Mutating a minibinder against an archaeal prolyl isomerase

The target is an archaeal peptidyl-prolyl cis-trans isomerase.

Target sequence: MNKGDIVRIDYTLWTVEQDREEIRDTTIEQVAKDNGIYDPNRRYAPEVVIIGSKMVLEELEKAIMNAELGKEYDIYLEPSQAYGERNPSLLKVYSPRDFERNKITPEVGKFVTINGQNGKVVSISPGRILVDFNNPLAGKKLHYKFVVKEIVEGIENKILALIEASYNRDLNEFKVKEYDDHIEIILADSCKYRSEWVSAKYFIVGYIRDYTDKEIRFVEIYKGKSEEKKQEEKKEENKN

Starting binder: MTEKEKLVKERLNFYLRVLNRKAREPSRTEEVEKHYEKVLISAMRFEDGEMSYEKAEKLLKELEKVYGINAPVI

A model of the two together, with the target as the first chain:
Amino acid sequence: MNKGDIVRIDYTLWTVEQDREEIRDTTIEQVAKDNGIYDPNRRYAPEVVIIGSKMVLEELEKAIMNAELGKEYDIYLEPSQAYGERNPSLLKVYSPRDFERNKITPEVGKFVTINGQNGKVVSISPGRILVDFNNPLAGKKLHYKFVVKEIVEGIENKILALIEASYNRDLNEFKVKEYDDHIEIILADSCKYRSEWVSAKYFIVGYIRDYTDKEIRFVEIYKGKSEEKKQEEKKEENKN
Amino acid sequence: MTEKEKLVKERLNFYLRVLNRKAREPSRTEEVEKHYEKVLISAMRFEDGEMSYEKAEKLLKELEKVYGINAPVI
């Protein structure tokens, strides 16, 4: 595999502390349900990974690049290969007045946002509130179990994967067709009003322009007035 | 485009990917959403030559402070 290659992986992530493993994430719906971390608002599907994007921990990326399609792997990352050691200087002390000023009610174990930084309340004592701004995974050994489910081939399939990775909605509405002189991308209707599409479009254009010189055409479809009139006539019939 | 400008472009695109992922999480904050919008606009303007190197570097320093230099999301 090379930089710019696109793969789809299933993974499950645990943190390892002493003799215990705690599940933190999975792409697999049944694993999420079986382990009490199921989120009904989450789409469970293999994760799209772009090799060289630095969105994946380096050691996990190396393992993916050397993996056989369809084979299951287990890897263990020390904190230095993951989110690093905990930084004591990111433990900060606040007064209750500081929390009142920011309109925050502190509770031990809950996250708060102070001056744009997200931290976990560690302790509350008279006149002092201790907040930990470390990454929740800092200082923890990680265990990944993963499978490369697909190595994405062909520009049409790569574009659909990029849409999935950066937009992740209404995927069945997109249609991608490569022609001799251009690539046509028929958009989902939600792209007309969702700002998330602007970011996705920027990524997709950037990727395609590094890969080919073909012109890229994004198509928004608005139904013709005859189709709108037919729907209006149907509404009038229902009223009568 | 100079080598320094290419690095700035790469770093802006990196944070845009990070923020795109974070903005899709149910636990996203208003700060993440604001940073996402700002970085998107800045990456586009910088590529078009409509944002100065100095302004882009200032934004990158802010993002590095908040999210870290290497902010993997998987």

Every structure and effect described here comes from a computer prediction, and none has been measured.

In the first trial, binder L16 rests against target Y202. Does predicted binding survive L16Y intact? No, it weakens, and no reliable pose emerges. Perhaps a rigid ring with a hydroxyl fits poorly where leucine lies snugly. The starting design remains the baseline, the best so far.

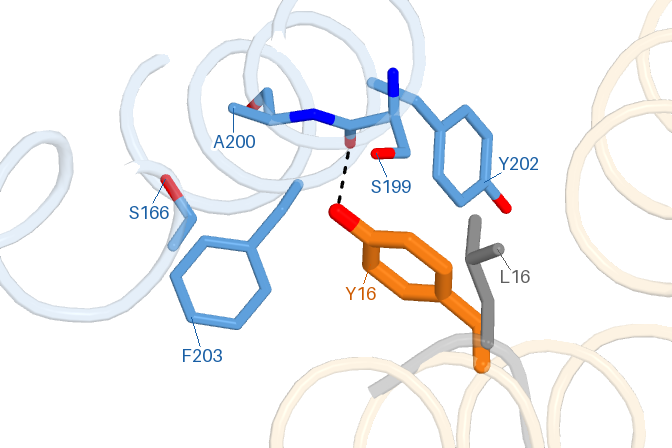
L16Y near target S199, Y202 and F203, with the old side chain gray, the new one orange and target residues blue. In every panel, a dashed line is a polar contact in that particular model; a bond that most other predictions lack is treated as absent in the text.

Binder V66, in the third helix, only grazes target G116. What happens to predicted binding if we go with V66I? It improves, giving a new baseline. Isoleucine brushes target G116 and Q117. Elsewhere, binder E10 gains a salt bridge to target K3, binder F14 and V18 reach target M55, and binder P72 stops packing against target Y83. The extra carbon may act indirectly, by adjusting how the binder sits.

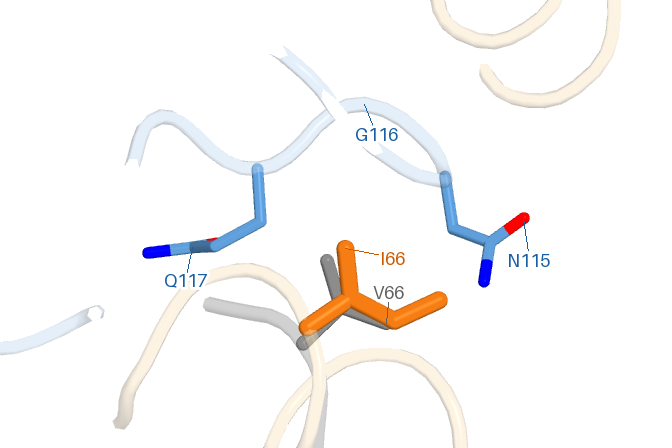
V66I near target N115, G116 and Q117.

Binder R17, in the first helix, lies against target M55 and F203. Would R17W hurt how this binder sticks? Yes, it is predicted to hurt, and we keep arginine. Tryptophan seems a natural partner for such greasy residues, but without a trustworthy pose, contacts cannot explain the loss.

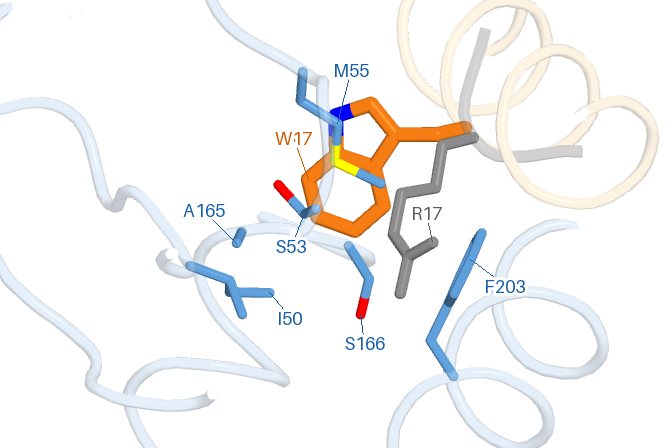
R17W near target I50, M55 and F203.

In the binder's tail, P72 touches target M55 and hydrogen-bonds through its backbone to target Y83. Is P72T something we would regret ordering? Probably: predicted binding gets much worse, and proline stays. The model cannot place this variant with confidence. Proline restricts the backbone, so this baseline may rely on it to position the tail.

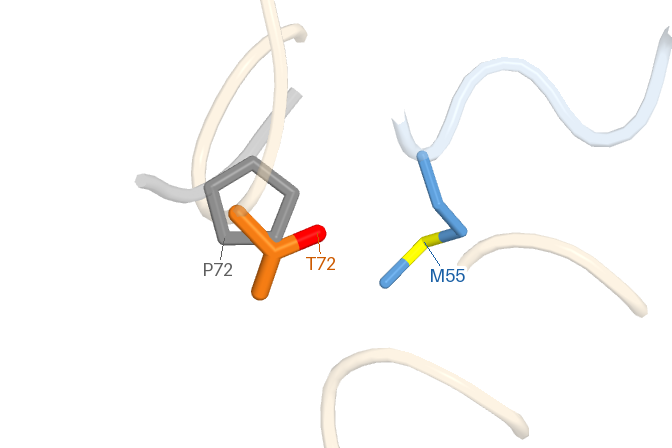
P72T near target M55, with the variant laid onto the earlier design's pose.

Binder R24 hydrogen-bonds to the backbone of target A165 and leans on target S166, Y167 and E196. Does binding survive R24M intact? No, it is predicted to weaken, with no dependable pose, so the baseline stands. Methionine keeps much of the length, but probably misses arginine's hydrogen bond and its positive charge beside target E196.

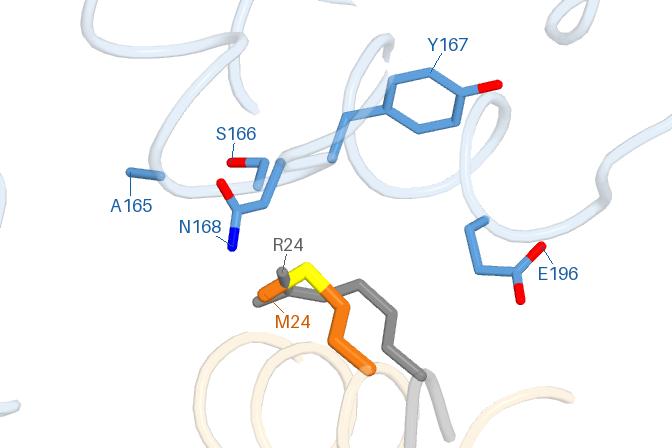
R24M near target A165, S166, Y167 and E196.

Binder V18 touches target M55, while binder V32 has no lasting contact. Binder I74 nestles against target Y11, E47 and V56, its backbone bonding to target Y144. What happens if we go with V18A, V32Q and I74E together? Predicted binding gets far weaker, no convincing pose appears, and we discard all three. Putting a negative charge beside target E47 is a plausible culprit, though this trial cannot separate the mutations.

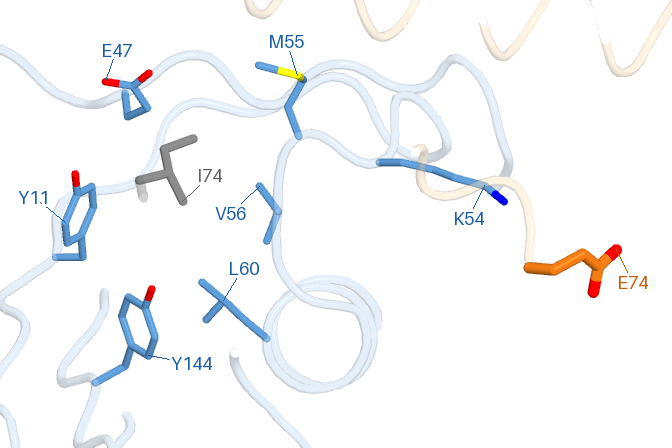
I74E near target Y11, E47, V56 and Y144, with the variant laid onto the earlier design's pose.

Binder L16 now meets target S199, Y202 and F203, binder R17 meets target M55 and F203, and binder V18 meets target M55. Would L16F, R17W and V18W together hurt? Yes, they are predicted to hurt badly, and none is kept. The pose is uncertain, but three consecutive aromatic rings may be more bulk than this surface accepts.

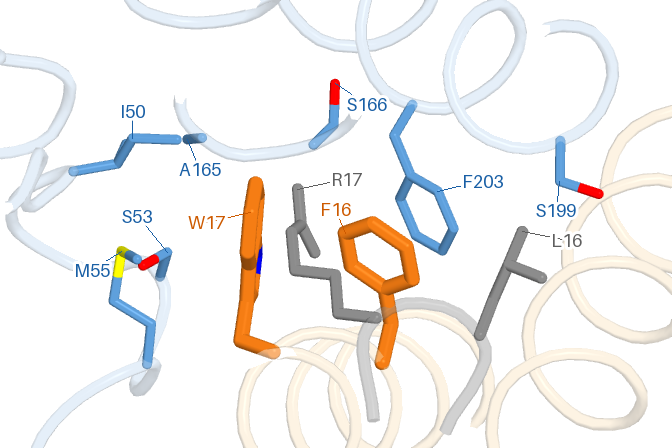
R17W and L16F near target M55, S166, S199 and F203.

Binder F14 sits against target K54 and M55. Would we regret ordering F14W? Probably, since predicted binding falls sharply and the model finds no reliable placement. The double ring may be too large beside this target loop. The baseline stays.

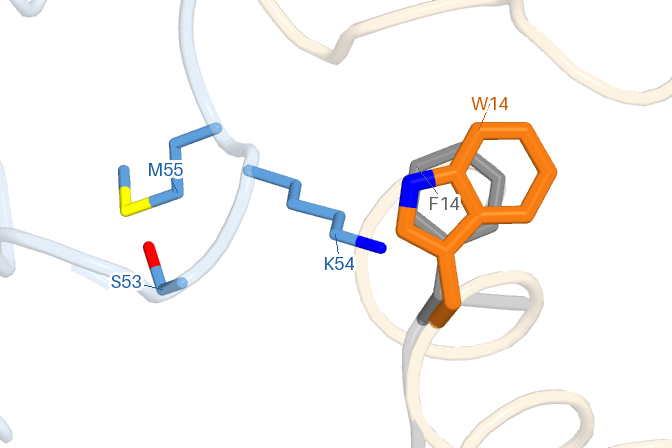
F14W near target S53, K54 and M55.

Binder I74, the chain's terminal residue, still packs against target Y11, E47 and V56. Does binding survive I74V intact? No, the prediction is far weaker, with no settled pose, and we keep isoleucine. Valine is only one carbon smaller, which suggests that this spot needs filling closely and that being hydrophobic is not enough.

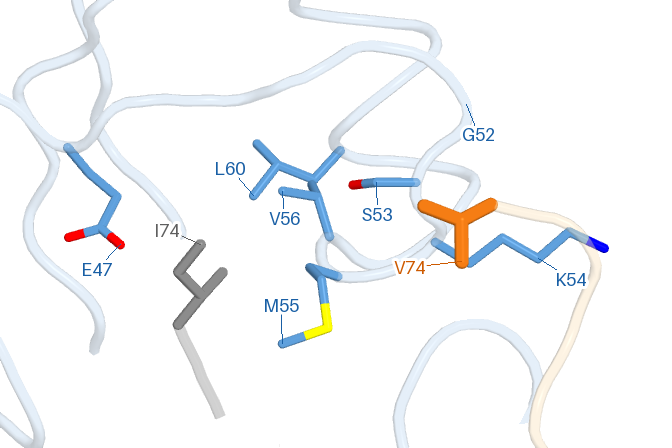
I74V near target E47, M55 and V56, with the variant laid onto the earlier design's pose.

Binder N13 touches and hydrogen-bonds to target Y202, binder F14 lies on target K54 and M55, and binder R17 on target M55 and F203. What happens if we go with N13D, F14H and R17W? Predicted binding improves, and all three enter the baseline. D13 keeps both interactions with target Y202, H14 touches only target K54, and W17 spreads across target I50, M55, A165, S166 and F203. In the tail, binder N70, P72 and I74 gain contacts with target K54, Y83 and M55 respectively. Binder V18 and P72 leave target M55, and binder R24 leaves target E196.

Why the difference from R17W alone? The smaller histidine may make room for tryptophan around target M55, but N13D comes along too, so no single mutation earns the credit.

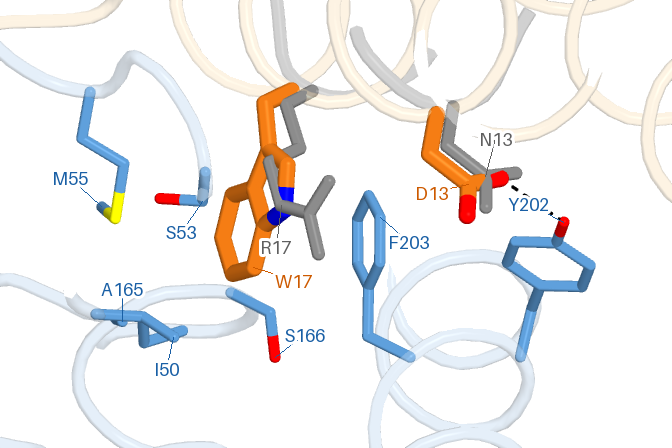
R17W and N13D near target I50, M55, Y202 and F203.

Binder L16 contacts target Y202 and F203, binder R21 forms a salt bridge with target E47, and binder V73 touches target M55, pairing with it backbone to backbone. Would L16I, R21K and V73I hurt? Yes, they are predicted to, and the baseline holds. The pose shifts: I16 has no lasting contact, K21 merely grazes target D25, and I73 moves to target V56 and Y83. Binder H14 and N70 lose target K54, and binder N20 stops packing against target S166. These conservative swaps apparently disturb the fit, though we cannot say which matters most.

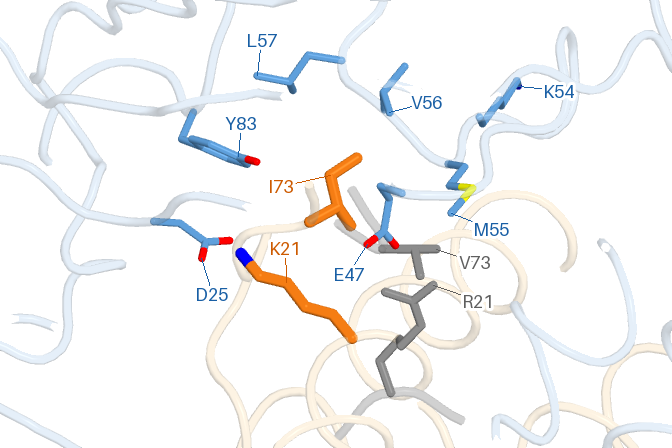
V73I and R21K near target D25, E47, M55, V56 and Y83.

Binder P72 now lies against target V56, L57 and Y83. Would we regret ordering P72T on this baseline? No, it improves predicted binding and is carried forward. Threonine packs against target M55, V56 and L57 and hydrogen-bonds to target Y83. Binder W17 reaches target L162, binder R24 regains target E196, and binder N70 trades target K54 for the backbone of target A82, while binder I74 lets go of target M55. Since the same mutation hurt earlier, the changes in the first helix may have seated the tail where threonine is useful.

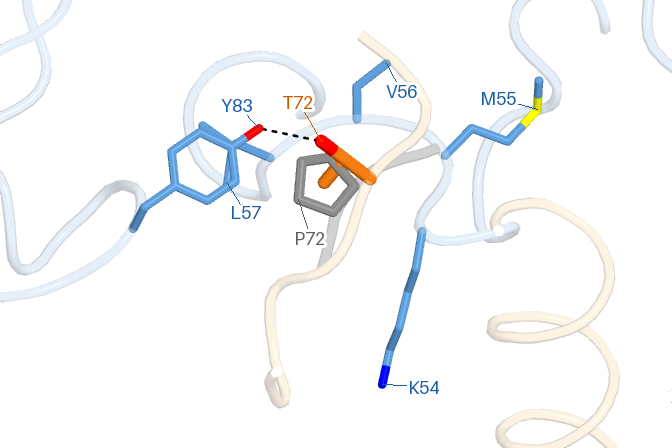
P72T near target M55, V56, L57 and Y83.

Binder V8, in the first helix, makes no consistent contact with the target. Does predicted binding survive V8A intact? Yes, it is about the same. Alanine makes no steady contact either, which probably explains the indifference. With nothing gained, we keep valine.

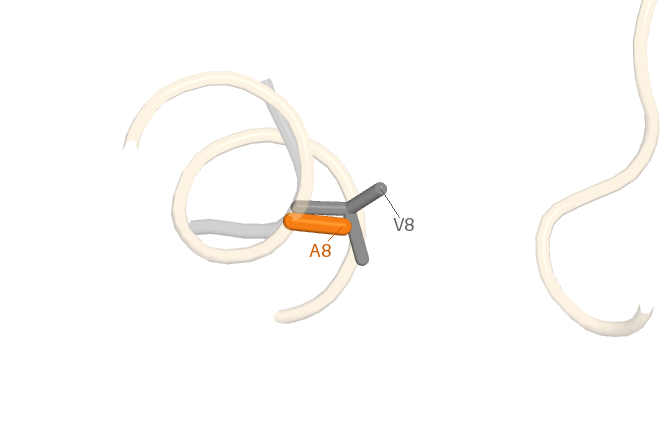
V8A, with no target residue close enough to draw.

Binder M44, in the second helix, rests on target Y202. What happens if we go with M44I? Nothing really: predicted binding is roughly unchanged, and the baseline keeps methionine. Isoleucine touches the same ring, so either hydrophobic shape seems to serve.

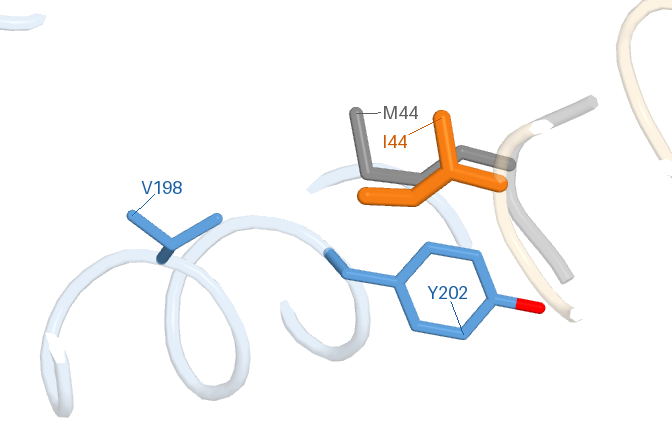
M44I near target V198 and Y202.

Binder A23, in the first helix, and binder M51 and I69, in loops, have no regular contact with the target. Would A23V, M51L and I69P hurt? No, they are predicted to help, and all three are kept. None of the new residues touches the target steadily, so contacts do not explain the gain. Proline might stiffen the approach to the tail, but that is a guess.

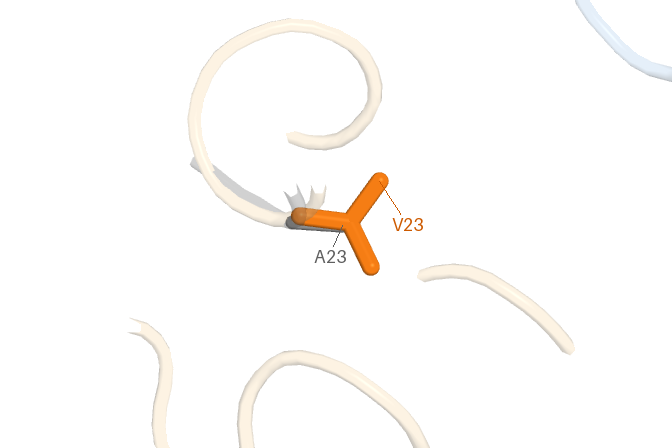
A23V, with no target residue close enough to draw.

That variant is the best overall, carrying N13D, F14H, R17W, A23V, M51L, V66I, I69P and P72T. Its predicted binding is far better than the starting design's, and its interface is modelled with confidence.

Final binder: MTEKEKLVKERLDHYLWVLNRKVREPSRTEEVEKHYEKVLISAMRFEDGELSYEKAEKLLKELEKIYGPNATVI

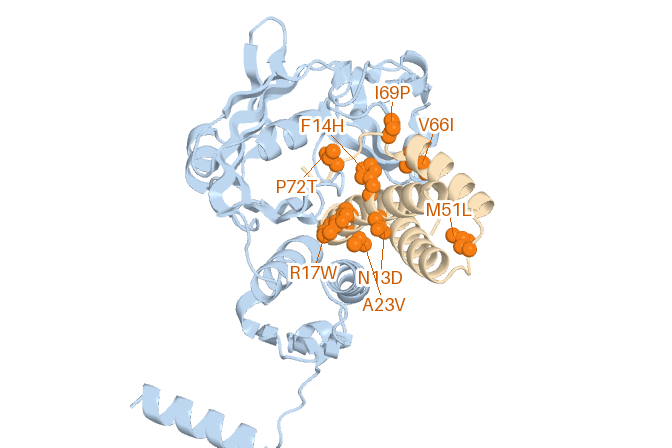
The final complex, with the target pale blue, the binder pale orange and side chains that differ from the start as orange spheres.

So what does this target want? The predictions favor hydrophobic cover for target Y202 and F203, with leucine at binder position 16, supported by binder L40, A43 and methionine or isoleucine at 44. Tryptophan at binder 17 spans the patch around target M55 and F203, but is favored only alongside binder D13 and H14. Polar contacts surround this core: binder D13 to target Y202, binder N20 and Y36 to target S199, binder R24 to the backbone of target A165 and S166, and salt bridges from binder E10 and R21 to target K3 and E47.

In the tail, the predictions favor binder V73 pairing with the backbone of target M55, a full-sized isoleucine at binder 74, and threonine at binder 72 once the first helix has changed. They disfavor tyrosine at binder 16, tryptophan at 14, methionine at 24, valine at 74 and a run of aromatic rings at 16 to 18.